Mutational analysis of a minibinder for a GCN5-related N-acetyltransferase

The starting design was an 84-residue minibinder, modelled with its first strand paired against the N-terminal strand of a GCN5-related protein N-acetyltransferase from Micrococcales. All structures and binding effects described here were inferred by computation, not observed in experiments.

Target: MSVFFAPEPLADHHRVDEFTCGVSSLDDWLKRRALSNATSGASQTFVVADPSDAVVAYYSLSTGSIMRGDLPRGRRHGTPQPVPVLLIGRFAVDVAHHGAGIGRSLLQDALQRCLRLTSQIGFMFVLVHPVNDAADGFWRKYGFVDAPTEQPMLLLPLDQLRRMRLPS

Starting design: DYDFAWVSEDQDPDDDDDDDDYRFNVNVFVDDDDDDDDDVAFILRDALEEIKDLARRLGLDYDDVRISIKILDDDFEVIAERSR

The two are predicted to dock like this:
Amino acid sequence: MSVFFAPEPLADHHRVDEFTCGVSSLDDWLKRRALSNATSGASQTFVVADPSDAVVAYYSLSTGSIMRGDLPRGRRHGTPQPVPVLLIGRFAVDVAHHGAGIGRSLLQDALQRCLRLTSQIGFMFVLVHPVNDAADGFWRKYGFVDAPTEQPMLLLPLDQLRRMRLPS
Amino acid sequence: DYDFAWVSEDQDPDDDDDDDDYRFNVNVFVDDDDDDDDDVAFILRDALEEIKDLARRLGLDYDDVRISIKILDDDFEVIAERSR
Repeated sequence: MSVFFAPEPLADHHRVDEFTCGVSSLDDWLKRRALSNATSGASQTFVVADPSDAVVAYYSLSTGSIMRGDLPRGRRHGTPQPVPVLLIGRFAVDVAHHGAGIGRSLLQDALQRCLRLTSQIGFMFVLVHPVNDAADGFWRKYGFVDAPTEQPMLLLPLDQLRRMRLPS
Repeated sequence: DYDFAWVSEDQDPDDDDDDDDYRFNVNVFVDDDDDDDDDVAFILRDALEEIKDLARRLGLDYDDVRISIKILDDDFEVIAERSR
């Protein structure tokens, strides 16, 4: 079986130079921006690394806001303007590890982390950007719903996140 | 059929400020084909050998490493666990 370190904050010892997920902008961001954004507080990046410290998957997490009009109509009542959210801004798996279930388990880690943050910060939704059609059904299984926006994004309401069975 | 494991390191909660002891918490993710009792027993043994190799790569004395393994199915339900 393949063994990896559990998702952990990106650090200087992580090797990112050979990472390729099939989307060059996601590769470039990990290599050029992720660590400096973690240092500045712009976003945090969590990585799956192999025993040689080579990164094989990652996601980014930040706070954010959306406009009330970006919510489904049934979710708009009683929300502040702007609406506070957690953004899973980037999510990628190295092509060598596609189809191994790492992406599914990494999303579960991201959602567990969001759930733990509810005692520390306020947000009403988690946002994710679907990276491909194969992942779309997976996110909807976790209760993500379409946002009425031009760019593809999915929303997970906090009340749905709290009801999920997320093993620790 | 891909089985893979996530390993996190933790300090022994019973430790008296001695930083020599390591605990590996291991989650093994299996697909539906690997969930019978004989496959689970093989997966547990295979995971322990991989963790022994990891401890060696990290320069740890395996006798000082505590290991907790959980095997999770496609629904992330724990179907087996073992500690040493």

Binder D3, A5 and V7 formed backbone hydrogen bonds along target S2, F4 and A6, while binder F4 and W6 lay between that strand and the target helix carrying S105. The binder's helix covered target M1, V3, F5 and P51, and its loop at positions 74–77 reached target R104, K141, R165 and P167. All mutations below are in the binder.

1. W6→F + E77→R improved predicted binding over the start. The smaller ring at position 6 kept its contacts with target F4, A6, P7, V48 and S105 but no longer reached L106 or D109. In the loop, a salt bridge to target R165 gave way to two positive charges side by side. Since that should be unfavorable, a better fit of phenylalanine is the likelier explanation, although neither mutation was tested alone. Both were carried forward.

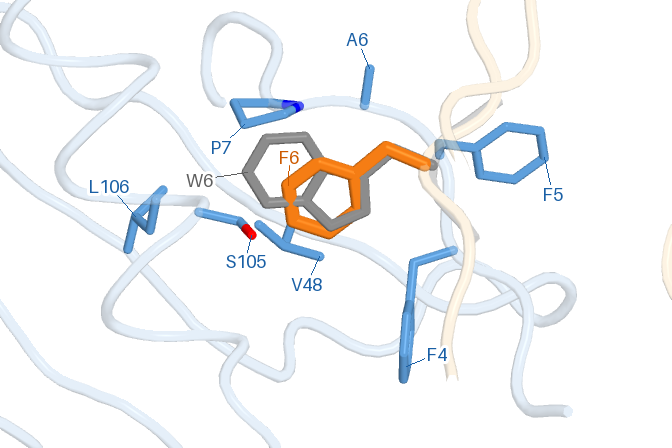
W6→F beside target F4, P7, V48 and S105, with the old side chain gray, the new one orange and target residues blue. The close-ups each come from a single predicted structure, whose polar contacts are dashed; the text follows the consensus of the predictions, so the two can differ.

2. With L54→K + F76→Y, computed binding went down sharply, and the variant could not be placed reliably on the target. Binder L54 had rested on target F5 and P51, a nonpolar patch probably ill suited to lysine. Tyrosine added a hydroxyl to a ring that had lain against target R104, S105, Q108 and P167.

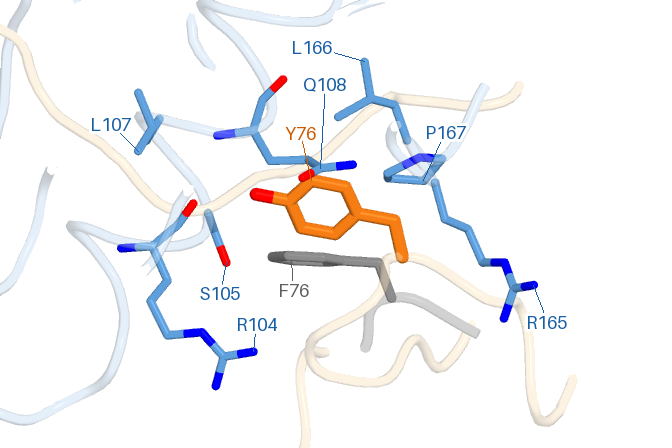
F76→Y overlaid on the earlier pose, near target R104, Q108 and P167.

3. F6→M + F29→L + E50→G + R77→Q ranked far lower than the best design so far and gave no dependable pose. The variant removed the aromatic rings flanking target S105 and the helix side chain that had covered target V3. Glycine may also have destabilized that helix.

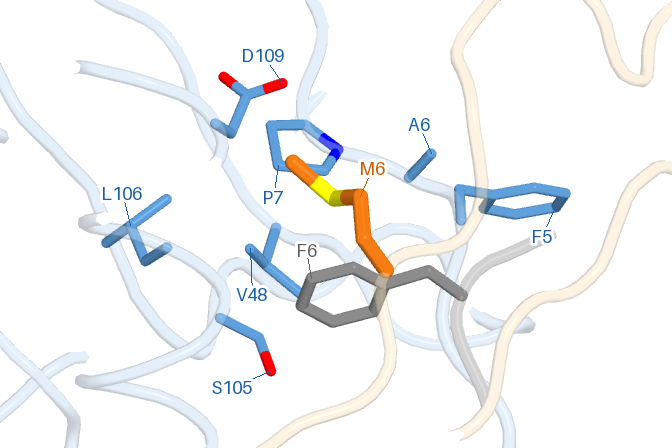
F6→M overlaid on the earlier pose, near target P7, V48 and S105.

4. F29→E + L54→I + R57→W + R77→Q was predicted to diminish binding greatly. Its placement was uncertain, so only the former contacts offer clues. Glutamate put a charge where a ring had met target S105, while branched isoleucine and bulky tryptophan may have fitted poorly around target F5 and P51.

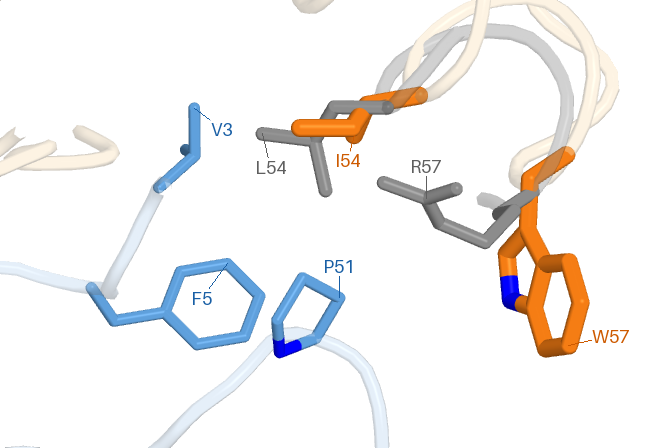
R57→W and L54→I overlaid on the earlier pose, near target V3, F5 and P51.

5. For A5→L + V28→T + L58→W + R77→K, predicted binding was much reduced, and no reliable complex emerged. Binder A5 had paired with target S2 and F4 through its backbone, V28 had contacted target M1, and L58 had only grazed target F5. Larger residues at 5 and 58 may have crowded the junction of the paired strands and the binder's helix.

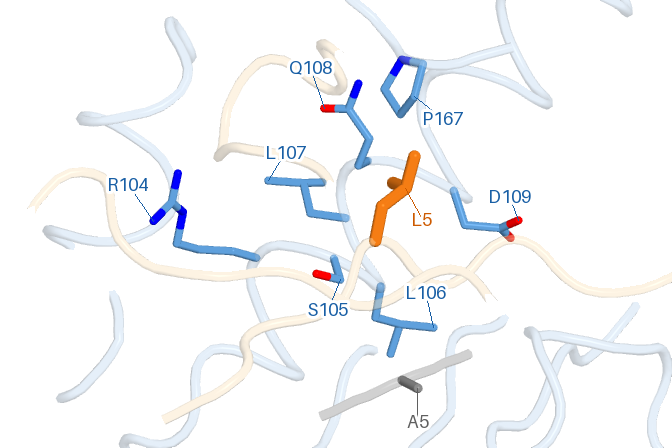
A5→L overlaid on the earlier pose, with target R104, S105, Q108 and P167.

6. Y2→T + S8→M + D75→W + R77→D ranked far lower, with the binding mode unresolved. Threonine removed the ring that had rested on target A100. Binder S8 had only brushed target A6, and D75 had no stable partner in the best design so far, so the old contacts explain little of the drop.

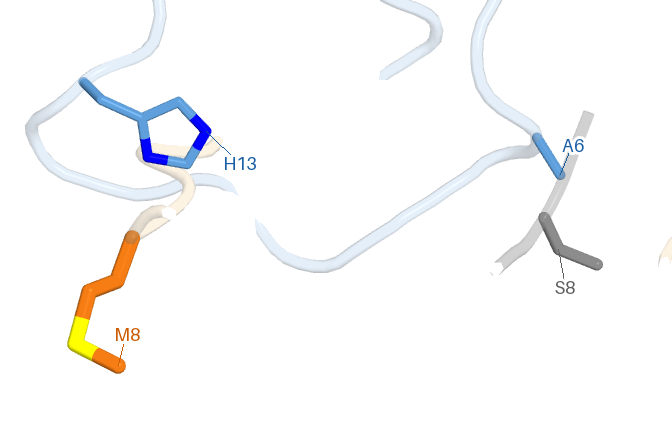
S8→M overlaid on the earlier pose, near target A6 and H13.

7. After F4→A + A5→S + F29→V + D74→E, computed binding went down steeply, and the pose became unreliable. Binder F4 had filled a site formed by target S2, F4, A100, G101, I102 and S105, which alanine would leave largely empty. Valine also shortened the side chain facing target S105, and glutamate lengthened the one that had formed a salt bridge with target R104.

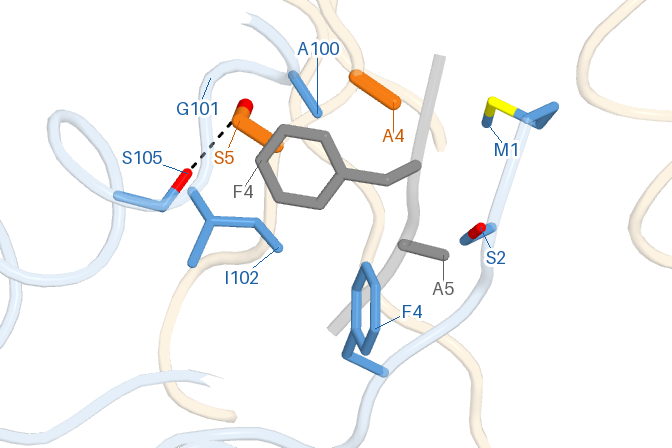
F4→A and A5→S beside target S2, F4, I102 and S105.

8. F4→H + A5→V was predicted to diminish binding greatly. Histidine occupied the same site and added hydrogen bonds to target S105 and the backbone of A100. Valine preserved the strand pairing and pressed against target M1 and V3. Around it, binder V28 lost contact with target M1, D46 lost its hydrogen bond to that residue's backbone, and R57 left target P51. New contacts from binder Y2 and E50 to target M1, and from D3 to target A100, apparently did not compensate.

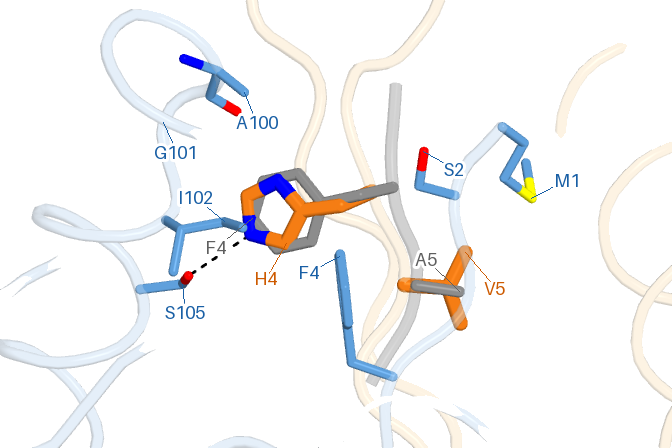
F4→H and A5→V beside target M1, F4, A100 and S105.

9. L72→F + R77→D left predicted binding essentially unchanged and was not adopted. Phenylalanine lay on target P167 as leucine had, and aspartate restored a salt bridge to target R165. Either charge at position 77 mattered little, as can happen in an exposed loop, or the two mutations offset each other.

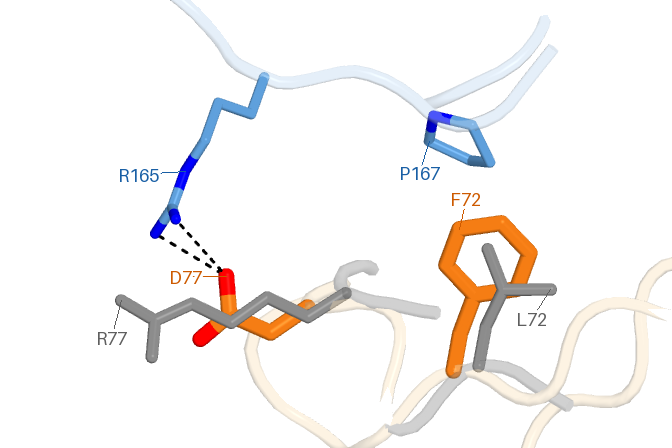
R77→D and L72→F beside target R165 and P167.

10. A5→V + I51→M reduced predicted binding. Methionine made fuller contact with target V3, and valine again met target M1 and V3. As in variant 8, binder E50 gained contact with target M1, while V28 lost it and the D46 hydrogen bond disappeared. The repeated pattern suggested that valine at position 5 disturbed the seating of the target's N-terminus.

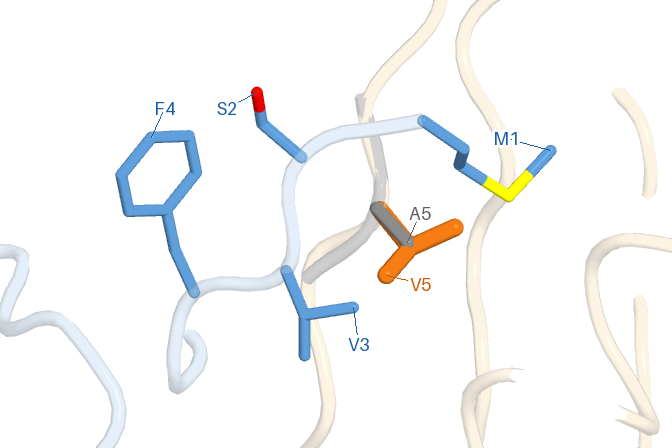
A5→V beside target M1, S2, V3 and F4.

11. S8→A + F29→L + L54→I + D75→N ranked far lower and yielded no trustworthy pose. Positions 8 and 75 had contributed little direct contact. Reshaping the side chains against target S105, F5 and P51 was therefore the more plausible cause, despite the conservative chemistry.

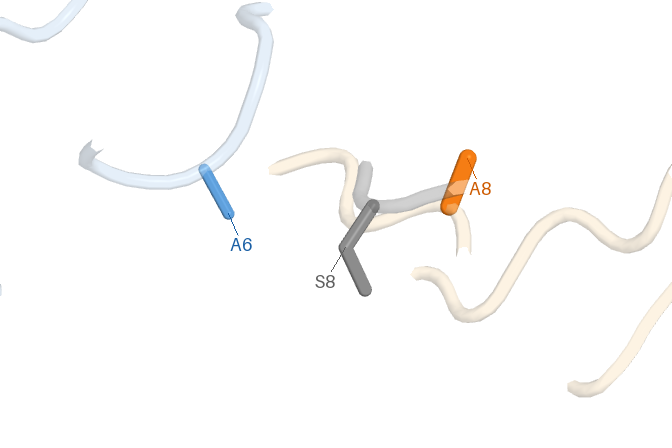
S8→A overlaid on the earlier pose, near target A6.

12. With F4→R + F6→K + V7→I + F76→H, predicted binding was greatly reduced, and the model found no convincing arrangement. Long, charged side chains replaced both rings of the pairing strand, probably a poor match for target F4, V48 and I102. Binder V7 had bonded through its backbone, which isoleucine could in principle retain, and histidine made the ring near target P167 more polar.

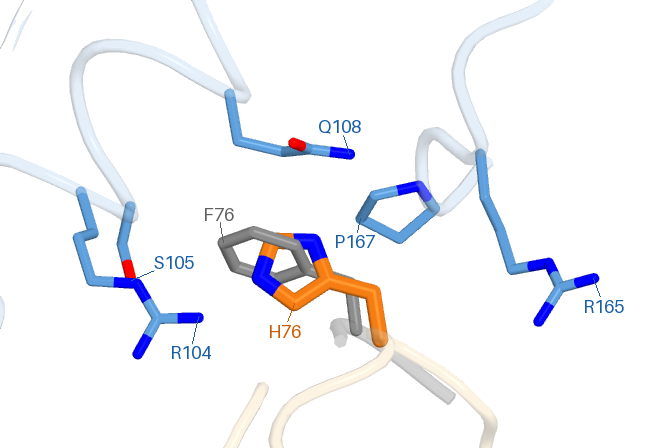
F76→H overlaid on the earlier pose, near target R104, Q108 and P167.

13. D1→I + Y2→L + F6→M + A47→R sent computed binding far down, leaving the pose in doubt. Binder D1 had lacked a steady contact, but the rings against target A100 and around target P7 and V48 were both removed. Arginine may also have been too large for position 47, where alanine had sat against target M1.

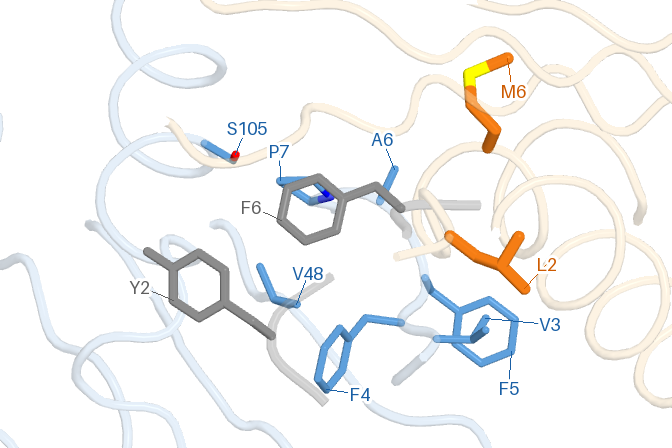
F6→M and Y2→L overlaid on the earlier pose, with target F4, P7, V48 and S105.

14. D1→S + F4→H + L58→S + F76→R ranked far lower, and its position on the target was uncertain. Arginine at 76 would sit near target R104 and R165, where repulsion is plausible. Serine at 58 removed a nonpolar helix residue near target F5. The contribution of histidine could not be separated from these changes.

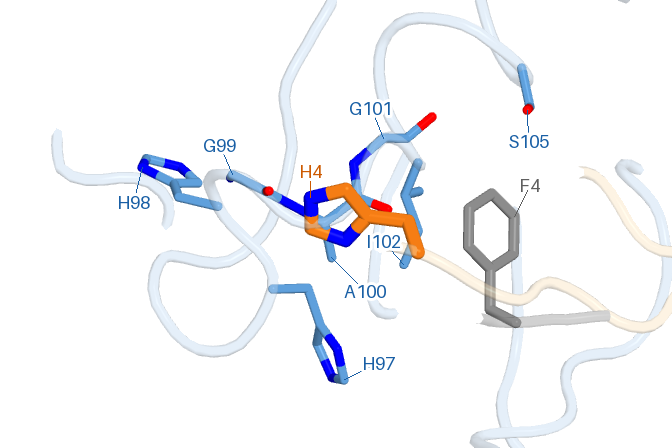
F4→H overlaid on the earlier pose, near target A100, G101, I102 and S105.

15. F4→H + E9→R + D74→P + F76→N was predicted to boost binding. Histidine again hydrogen-bonded to target S105 and the A100 backbone, so it was unlikely to be the sole cause of the losses in variants 8 and 14. Position 9, previously without a steady partner, now formed a salt bridge with target E8 and lay against target F5. Proline exchanged the salt bridge to target R104 for a hydrogen bond through the binder's backbone. Asparagine left target R104, S105 and Q108, bonded to the R165 backbone and lay along R165–P167, while binder F29 gained contact with target P167. The new polar pairings plausibly helped, but none was isolated. All four mutations were carried forward.

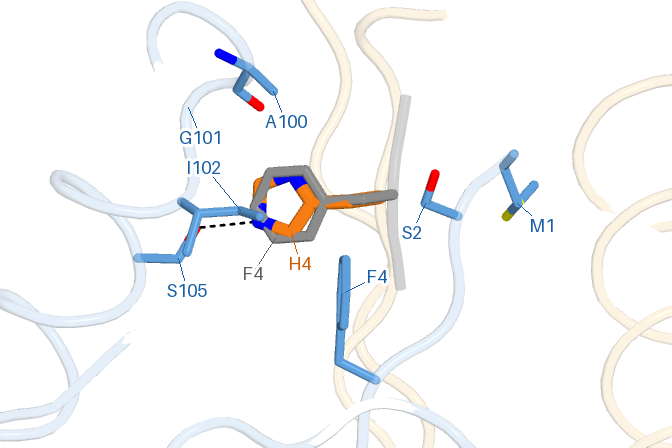
F4→H beside target F4, A100, I102 and S105.

16. F6→R + S8→R + I51→D + P74→A greatly reduced predicted binding relative to the best design so far, and no credible pose remained. Charges replaced the ring against target P7 and V48 and the isoleucine bordering target V3, probably at a cost in both nonpolar sites. The variant also added bulk near target A6 and removed the proline constraining the loop beside target R104.

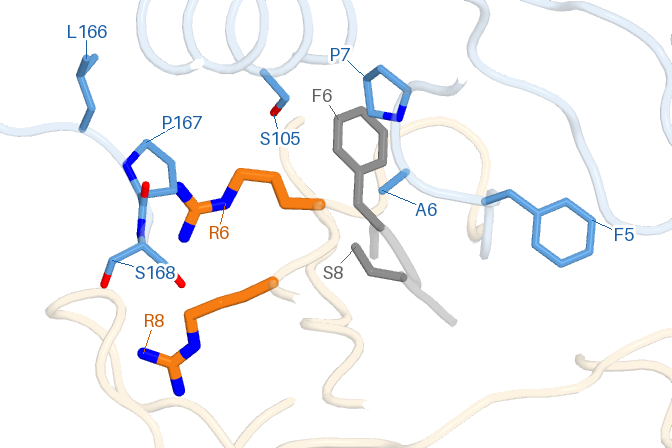
F6→R and S8→R overlaid on the earlier pose, with target A6, P7, S105 and P167.

The best design overall was variant 15, carrying F4→H + W6→F + E9→R + D74→P + F76→N + E77→R. It ranked far higher than the start, and its interface was predicted with confidence.

Final design: DYDHAFVSRDQDPDDDDDDDDYRFNVNVFVDDDDDDDDDVAFILRDALEEIKDLARRLGLDYDDVRISIKILDPDNRVIAERSR

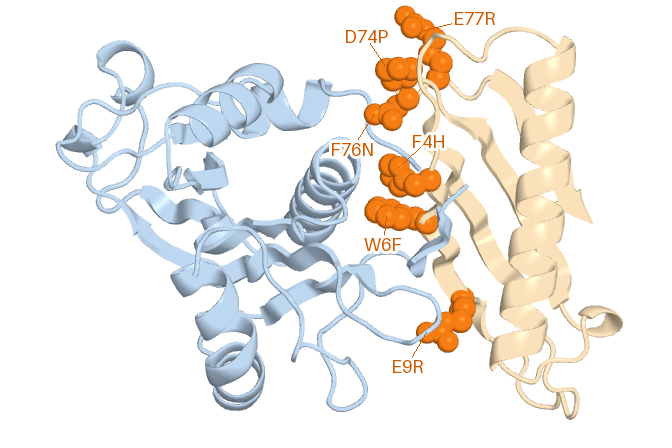
The final complex, with the target pale blue, the binder pale orange and side chains that differ from the start as orange spheres.

Against this target, the predictions favor a binder strand that pairs with target S2, F4 and A6 through positions 3, 5 and 7. They favor a ring at binder position 4, where histidine can reach target A100 and S105, a small alanine at 5, and phenylalanine at 6 against target P7 and V48. The preferred design also kept binder V28, D46 and A47 around target M1, F29 against target S105 and P167, and L54 against target F5 and P51. At the edges, it offered arginine at 9 to target E8, proline at 74 beside target R104, and asparagine at 76 to the target R165 backbone, while charge at 77 showed no clear preference.

The predictions argue against enlarging position 5, removing the rings at 4, 6 or 29, and placing charges on the nonpolar patches. These preferences remain tentative for individual positions, because every variant combined several mutations.